Changes to a nanobody against a calcium:proton antiporter

The target was a calcium:proton antiporter from a Deltaproteobacteria bacterium, possibly just one domain of it: MTSHQPKKAEDWVERAKAFCTATGKEIAMAEFTNPRGQFVQNQQYIFVLDMEANMLAHGMNQLFVGKNFMEVKDITGKKFVKEIVNMAREKGAGWIEYNWSDPIAKKTLPKTLYFEKVDNMIICCGTYRETPDASELDLL

The starting nanobody, numbered sequentially along its chain, was: QVQLQESGGGLVQAGGSLRLSCVASGRTPSIEAMVWFRQAPGKERKFVAAIARKILFYAESVKGRFTISRDNAKNTVHLQMNSLKPEDTAVYYCHSKLRGDDRYYWGKGTQVTVSS

Structure prediction before any mutation:
């Protein structure tokens, strides 16, 4: 997980893109949302947004599917999904940082996300930043 | 007319091997992606393996036993199935996205039966 985390997120998005092209949208969204599927491994998962910030797939929380995240804020007040949609529309792909709950640690941690627009979808894969102090993983 | 034709199915004992082929014919553009699905009686079609660009995908239940490969010159994709189990018994369908076409095409299927 160490020095390869940014490239791992880009590689996962590339694999997710190729899978979506191969199987079509419906099958791909179901596979991305399967918590025991090939696109969920430890802390790595895929989530997919449409251009209106509706969640189309989420590897760790299927209850998010169908909900709109345009106005959702992280704990710093950042509307990170709105920013993703805007950057995807403007630049097609990029990186963003925000604070989100780690499904394994059950804590809110800084997260770095790679996203890429594919047709009218935004395929996203994130990673949590490594911390210099293990005690900071206990933050509430 | 675009047609996908599967071949290579049949009856085999558990532990045996089969090699499936799917050929795209007609006035077809190159294959962009090819997917194998399978459908057991009374069940929904399930993903088995796919190849898109240079990336290979496998369902967990077949990983390590099945190998997908392609021959672009012949518009053909193969599925090598080793260490077959009775649970692999199904009709196997190829499913393709062709370059420049928004439609996905289905083959007619080929039966694979694995006896215990």
């Amino acid at each position: 997980m160490t020095s390869h985390q940014p490239k791992k997120a880009e590689d996962w998005v590339e694999r997710a893109k190729a899978f979506c092209t191969a199987t079509g949208k419906e099958i791909a969204m179901a596979e991305f949302t399967n918590p025991r599927g090939q696109f969920v491994q430890n802390q790595q998962y895929i989530f997919v947004l449409d251009m209106e910030a509706n969640m189309l797939a989420h590897g760790m929380n299927q209850l998010f599917v169908g909900k709109n995240f345009m106005e959702v804020k992280d704990i710093t007040g950042k509307k990170f999904v709105k920013e993703i949609v805007n950057m995807a529309r403007e630049k097609g792909a990029g990186w963003i940082e925000y604070n989100w709950s780690d499904p394994i640690a059950k804590k809110t941690l800084p997260k770095t996300l790679y996203f890429e627009k594919v047709d009218n979808m935004i395929i996203c894969c994130g990673t949590y930043r490594e911390t210099p102090d293990a005690s900071e993983l206990d933050l509430l | 007319q675009v047609q996908l034709q599967e071949s290579g199915g049949g009856l085999v004992q558990a532990g045996g091997s089969l090699r499936l082929s799917c050929v795209a014919s007609g006035r077809t553009p190159s294959i962009e992606a090819m997917v194998w699905f399978r459908q057991a009686p009374g069940k929904e079609r399930k993903f088995v393996a796919a190849i898109a660009r240079k990336i290979l995908f496998y369902a967990e239940s077949v990983k390590g036993r099945f190998t997908i490969s392609r021959d672009n010159a012949k518009n053909t994709v193969h599925l090598q199935m080793n260490s077959l189990k009775p649970e692999d018994t199904a009709v196997y369908y190829c499913h393709s996205k062709l370059r420049g076409d928004d439609r996905y095409y289905w083959g007619k299927g080929t039966q694979v039966t694995v006896s215990s």

None of these binders was made or assayed, and every structure and effect on binding is a prediction.

The first design put leucine in place of Phe57, in the nanobody's CDR2, and was predicted to diminish binding. The phenylalanine had lain across the target's helical residues Arg15, Ala18 and Phe19 and reached Gln38 and Phe39 in a loop. Of these, the smaller leucine kept only Arg15 and Phe19. A few contacts formed elsewhere, but the nanobody's Arg53 lost its salt bridge to target Glu14, and its Leu56 lost a backbone hydrogen bond to target Arg15, suggesting that CDR2 sat less snugly. The starting sequence remained the current lead.

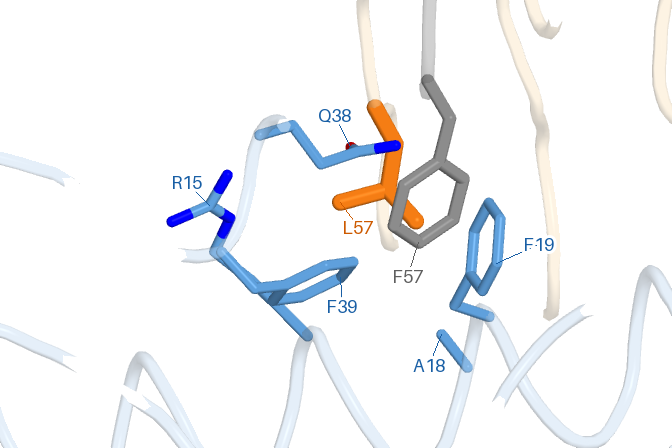
Leucine (orange) in place of Phe57 (gray), with target residues Arg15, Ala18, Phe19, Gln38 and Phe39 in blue. Throughout, dashed lines are the polar contacts of just the one model drawn; the text goes by what most predictions agree on, which may be fewer bonds.

With histidine in place of Tyr104, in CDR3, the predicted effect was negative. The tyrosine had hydrogen-bonded to the backbone of target Thr21 and Gly24 while resting against Thr23 and Gly24, where the helix ends. Histidine, probably too short to reach these groups, made no lasting contact, and the backbone bond from nanobody Leu56 disappeared too. Tyrosine stayed.

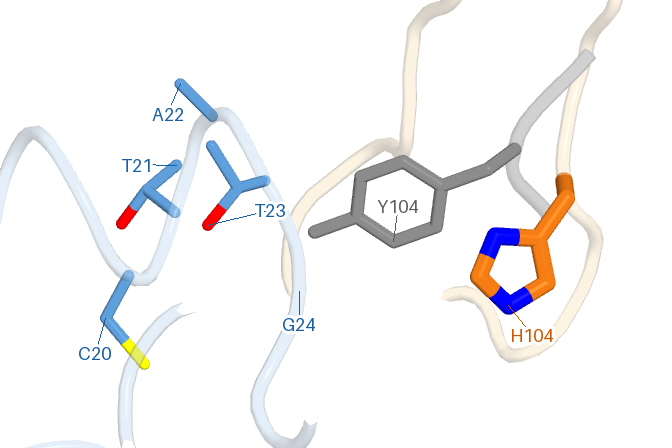
Histidine in place of Tyr104, beside target residues Cys20 to Gly24.

Arginine in place of Tyr104 was predicted to boost binding. It gave up the tyrosine's packing and its bond to target Gly24, and hydrogen-bonded to the backbone of Thr21 and Ala22. The end of a helix exposes carbonyl oxygens that carry partial negative charge, a natural fit for a long, positively charged hydrogen-bond donor. That apparently outweighed the lost packing, including the contact of nanobody Val35 with target Thr23. This design became the current lead.

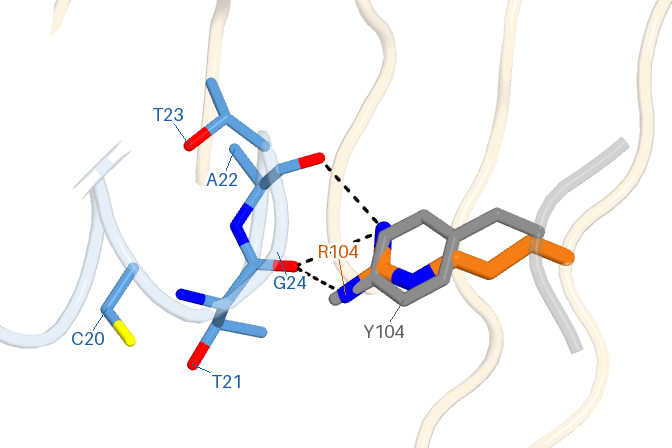
Arginine in place of Tyr104, beside target residues Cys20 to Gly24.

On that background, valine in place of Phe57 was predicted to diminish binding sharply. The phenylalanine had covered target Arg15, Ala18, Phe19 and Phe39, whereas the variant could not be placed reliably on the target. Valine is short and branches close to the backbone, so it may have left this patch unfilled. The change was dropped.

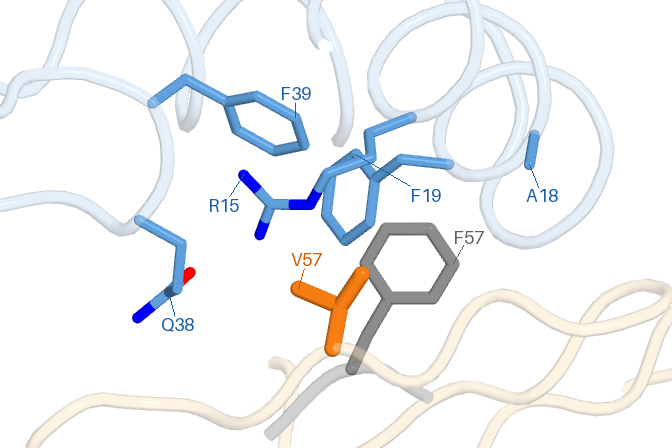
Valine in place of Phe57, with target Arg15, Ala18, Phe19, Gln38 and Phe39.

For isoleucine in place of Ala52, also in CDR2, the predicted effect was strongly negative. The alanine had sat against target Ala18, and two methyl side chains in contact imply a close approach between the proteins. No dependable binding arrangement emerged with isoleucine, which may have been too bulky for the space. The current lead kept its alanine.

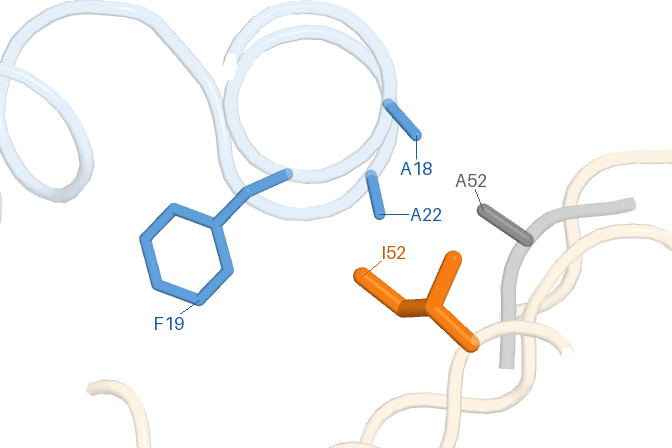
Isoleucine in place of Ala52, with target Ala18, Phe19 and Ala22.

Valine in place of Ala52 was predicted to boost binding. It held the contact with target Ala18 and added Ala22, one helical turn along. The nanobody's Ala33 also picked up target Thr21, and its Arg104 gained a hydrogen bond to the backbone of target Cys20. One carbon smaller than isoleucine, valine seemed to fill the gap without forcing the surfaces apart. It joined Arg104 in the current lead.

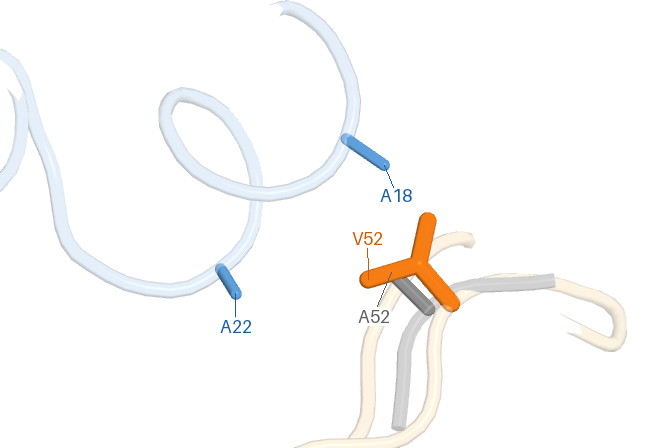
Valine in place of Ala52, with target Ala18 and Ala22.

A large negative effect was predicted for valine in place of Ala33, in CDR1. Valine touched the same target residues as alanine, Thr21 and Ala22, so the added bulk reached nothing new. Meanwhile, nanobody Glu32 came off target Thr21, and Arg104 lost its bond to target Cys20. The likely reading is that alanine already filled the space and valine nudged its neighbors away. Ala33 was retained.

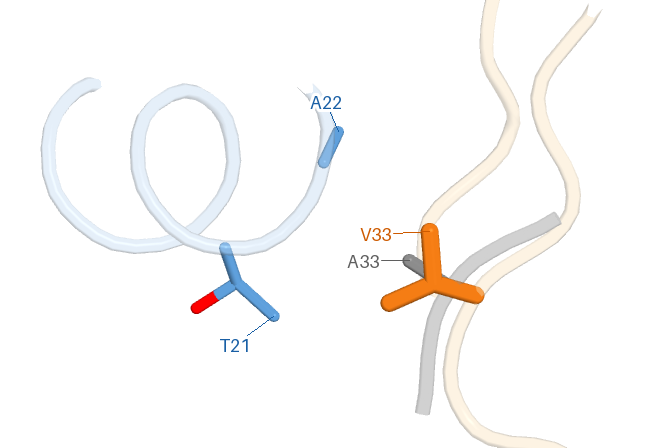
Valine in place of Ala33, with target Thr21 and Ala22.

Threonine in place of Arg104 was predicted to diminish binding greatly. The arginine had bonded to the backbone of target Cys20, Thr21 and Ala22, but threonine made no persistent contact, and the nanobody's Glu32 and Ala33 both lost target Thr21. A hydroxyl can donate a hydrogen bond, though on so short a side chain it probably could not reach the helix end. The current lead stood.

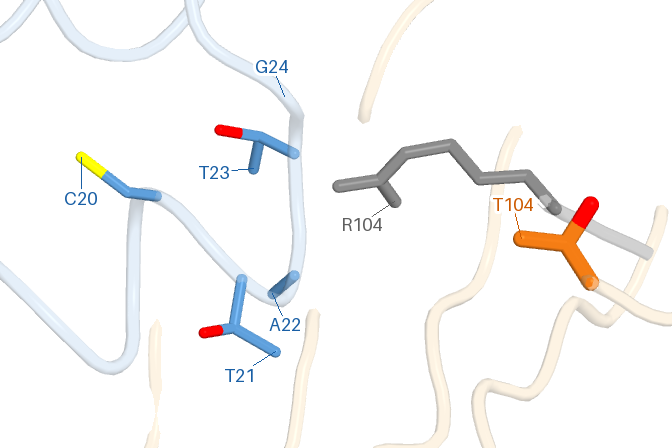
Threonine in place of Arg104, beside target residues Cys20 to Gly24.

Leucine in place of Phe57 was then tried on the current lead, with its Val52 and Arg104, and the predicted effect was positive. Leucine gave up target Phe39 but held Arg15, Phe19 and, this time, Ala18, while the neighboring salt bridge and backbone bond in CDR2 survived. Nanobody Phe37 gained target Thr23, Val52 gained Thr21 and Ile55 gained Ala18, at the cost of the contacts from Ala33 to target Thr21 and from Arg104 to target Cys20.

The same change had been unfavorable in the starting sequence. Perhaps nearby Val52 now supplied some of the bulk that leucine lacks, but the backgrounds differed at both 52 and 104, so neither change can be credited alone. Leu57 was carried into the current lead.

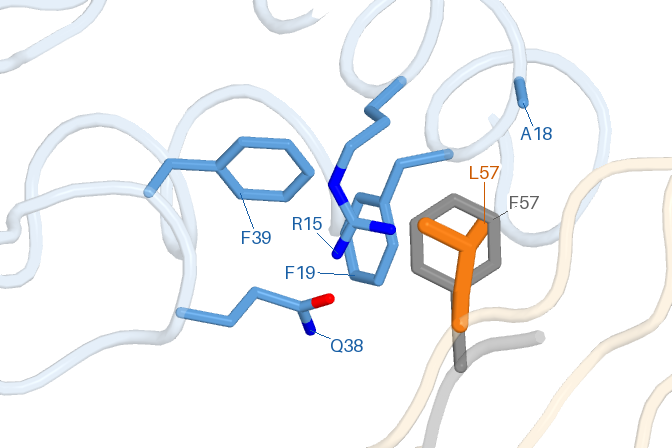
Leucine in place of Phe57, with target Arg15, Ala18, Phe19, Gln38 and Phe39.

Proline in place of Arg104 was predicted to diminish binding. Having no hydrogen-bond donor, it could not replace the arginine's bonds to the backbone of target Thr21 and Ala22, and it made no stable contact of its own. The framework residue Phe37 also lost its hold on target Ile27. Arginine stayed.

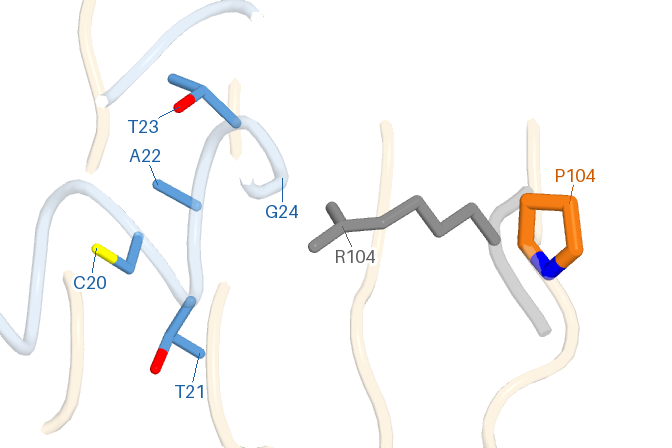
Proline in place of Arg104, beside target residues Cys20 to Gly24.

With tyrosine in place of Ile55, in CDR2, the predicted effect was negative. The ring kept the isoleucine's contacts with target Glu14 and Ala18 and added Arg15. Nanobody Lys97 also met target Thr21, and Arg104 regained target Cys20. Against these gains, nanobody Leu56 lost its backbone bond to target Arg15. The larger ring may have shifted the loop, though the contacts alone do not settle why the design fell behind. Ile55 was kept.

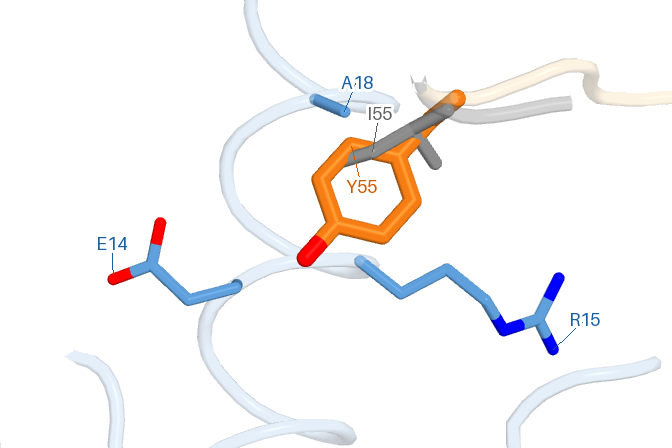
Tyrosine in place of Ile55, with target Glu14, Arg15 and Ala18.

Asparagine in place of Leu57 was predicted to diminish binding. Where leucine had spanned target Arg15, Ala18 and Phe19, asparagine touched only Phe19. Nanobody Ile55 picked up target Arg15, but the backbone bond from Leu56 to that residue was lost. Asparagine is close to leucine in shape, so its polar amide was probably a poor match for this largely nonpolar patch. The current lead was unchanged.

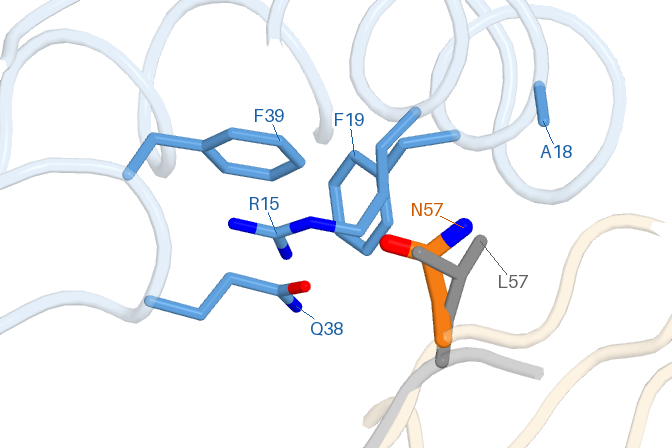
Asparagine in place of Leu57, with target Arg15, Ala18, Phe19, Gln38 and Phe39.

Histidine in place of Tyr58, in CDR2, was predicted to leave binding about the same. The tyrosine had made a backbone hydrogen bond to target Gln38, which histidine only grazed, and the salt bridge from nanobody Arg53 to target Glu14 also lapsed. Neither interaction appeared to carry much weight. With nothing gained, Tyr58 stayed.

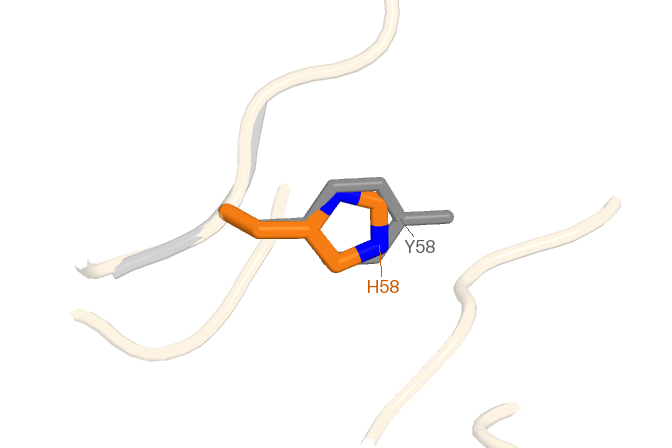
Histidine in place of Tyr58, with no target residue near enough to be drawn.

For glycine in place of Arg53, in CDR2, the predicted effect was roughly neutral. Removing the side chain removed the salt bridge to target Glu14 and left no regular contact at this position. Salt bridges open to water often contribute little, because both charges are well solvated when apart, and that may have been the case here. The current lead retained Arg53.

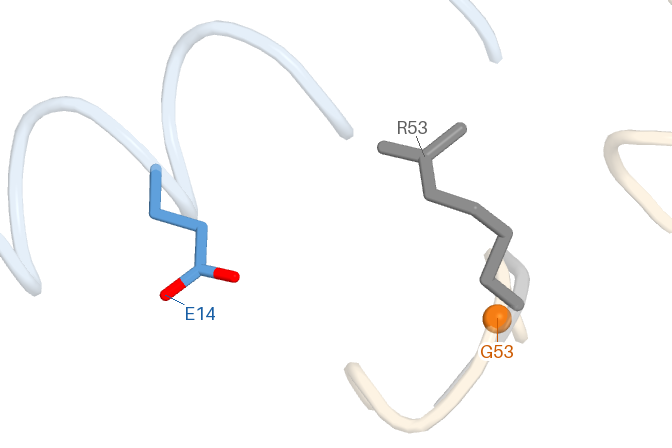
Glycine in place of Arg53, with target Glu14.

Methionine in place of Leu56 made little predicted difference to binding. It preserved the leucine's hydrogen bond to target Arg15, as one might expect of a bond made through the backbone. The salt bridge from nanobody Arg53 dropped out, again at no evident cost. The change was not adopted.

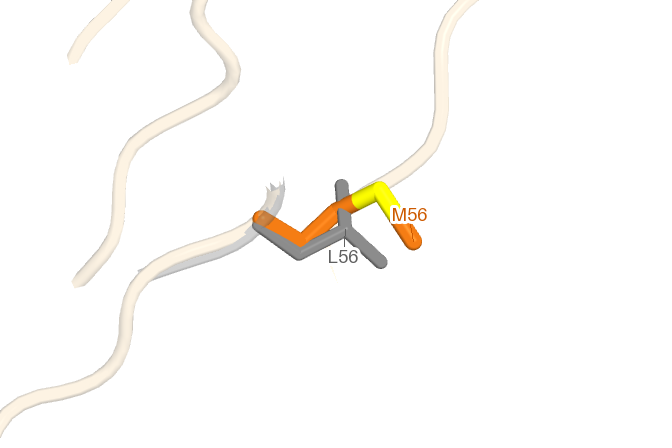
Methionine in place of Leu56, with no target residue close enough to show.

With tyrosine in place of Leu56, predicted binding was essentially unchanged. The backbone bond to target Arg15 gave way to a glancing contact, and the ring found no new partner. The side chain here therefore seemed to matter little, and losing this bond was unlikely, on its own, to explain the earlier setbacks in which it broke. Leu56 remained.

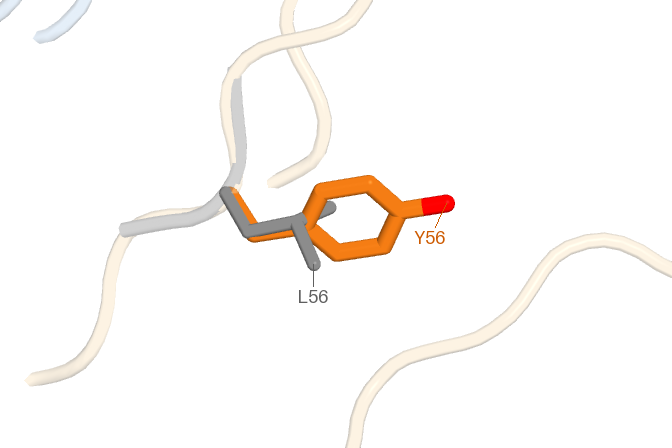
Tyrosine in place of Leu56, with no target residue within drawing range.

Lysine in place of Arg53 had no appreciable predicted effect. Although it kept the positive charge, it did not sustain the salt bridge to target Glu14 or any other contact. As with glycine, the interface appeared to manage without that pairing, and the current lead stayed as it was.

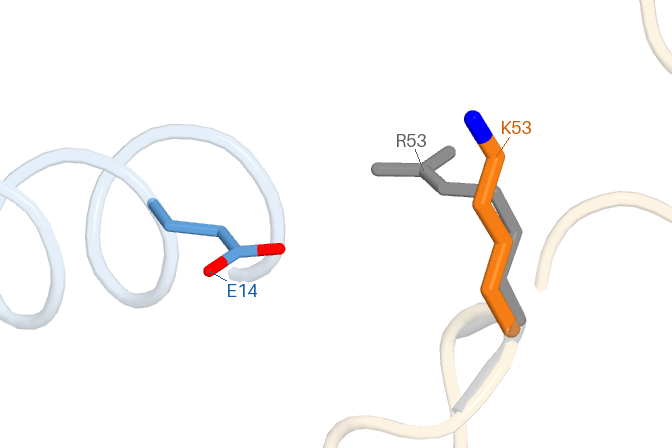
Lysine in place of Arg53, with target Glu14.

Tyrosine in place of Leu57 was predicted to diminish binding severely. Leucine had fitted against target Arg15, Ala18 and Phe19, but the tyrosine variant yielded no trustworthy model of the complex. Since phenylalanine had been accommodated here, the ring alone was unlikely to be the cause. The added hydroxyl may have been crowded or buried without a partner. Leucine was retained.

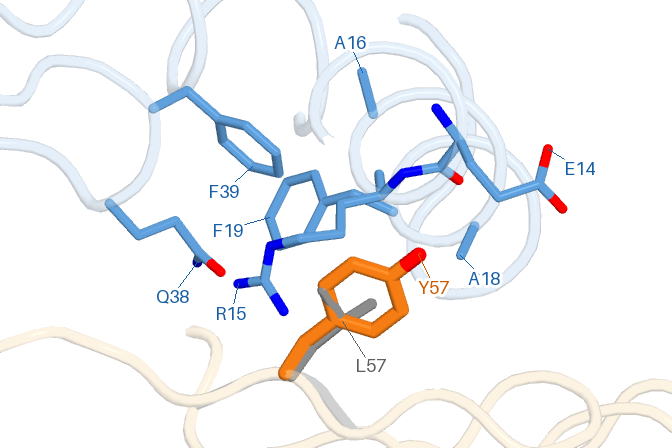
Tyrosine in place of Leu57, overlaid on the earlier design's pose, with target residues including Arg15, Ala18, Phe19, Gln38 and Phe39.

The best design overall carried valine in place of Ala52, leucine in place of Phe57 and arginine in place of Tyr104. Its interface was modelled with confidence, and its predicted binding was far better than that of the starting nanobody: QVQLQESGGGLVQAGGSLRLSCVASGRTPSIEAMVWFRQAPGKERKFVAAIVRKILLYAESVKGRFTISRDNAKNTVHLQMNSLKPEDTAVYYCHSKLRGDDRRYWGKGTQVTVSS

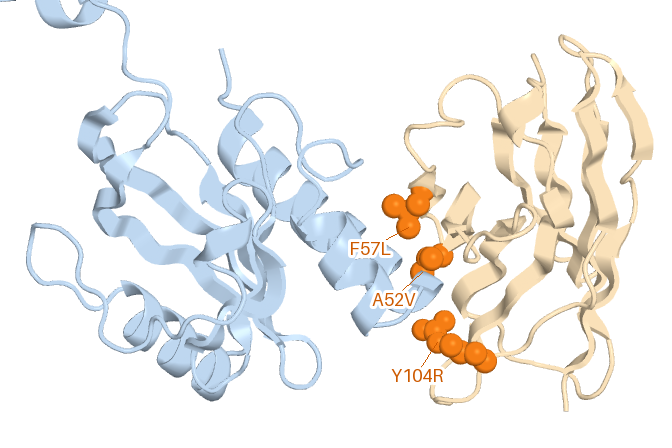
The whole final complex, with the target in pale blue, the nanobody in pale orange and the side chains that differ from the start as orange spheres.

The predictions favored a binder that fits closely along the target helix from Arg15 to Thr23 and hydrogen-bonds to the backbone at its end. Nanobody position 104 needed a long donor to reach target Thr21 and Ala22. Arginine served best and tyrosine less well, while histidine, threonine and proline all lost contact. Against target Ala18, Thr21 and Ala22, size appeared decisive: valine at nanobody position 52 but not isoleucine, and alanine at 33 but not valine.

Over target Arg15, Ala18 and Phe19, the predictions favored a fairly large, nonpolar side chain at nanobody position 57. Leucine was preferred once Val52 and Arg104 were present, and phenylalanine in the starting sequence, whereas valine, asparagine and tyrosine were choices to avoid. Isoleucine did better than tyrosine at 55. The framework residues Phe37 and Phe47 added packing against target Phe19, Thr23 and Ile27, though neither was varied. Nanobody positions 53, 56 and 58 tolerated the changes tried, so their polar contacts looked dispensable. What the predictions chiefly favored was well-sized nonpolar packing on the helix and an arginine at its end, without extra bulk where the surfaces already met.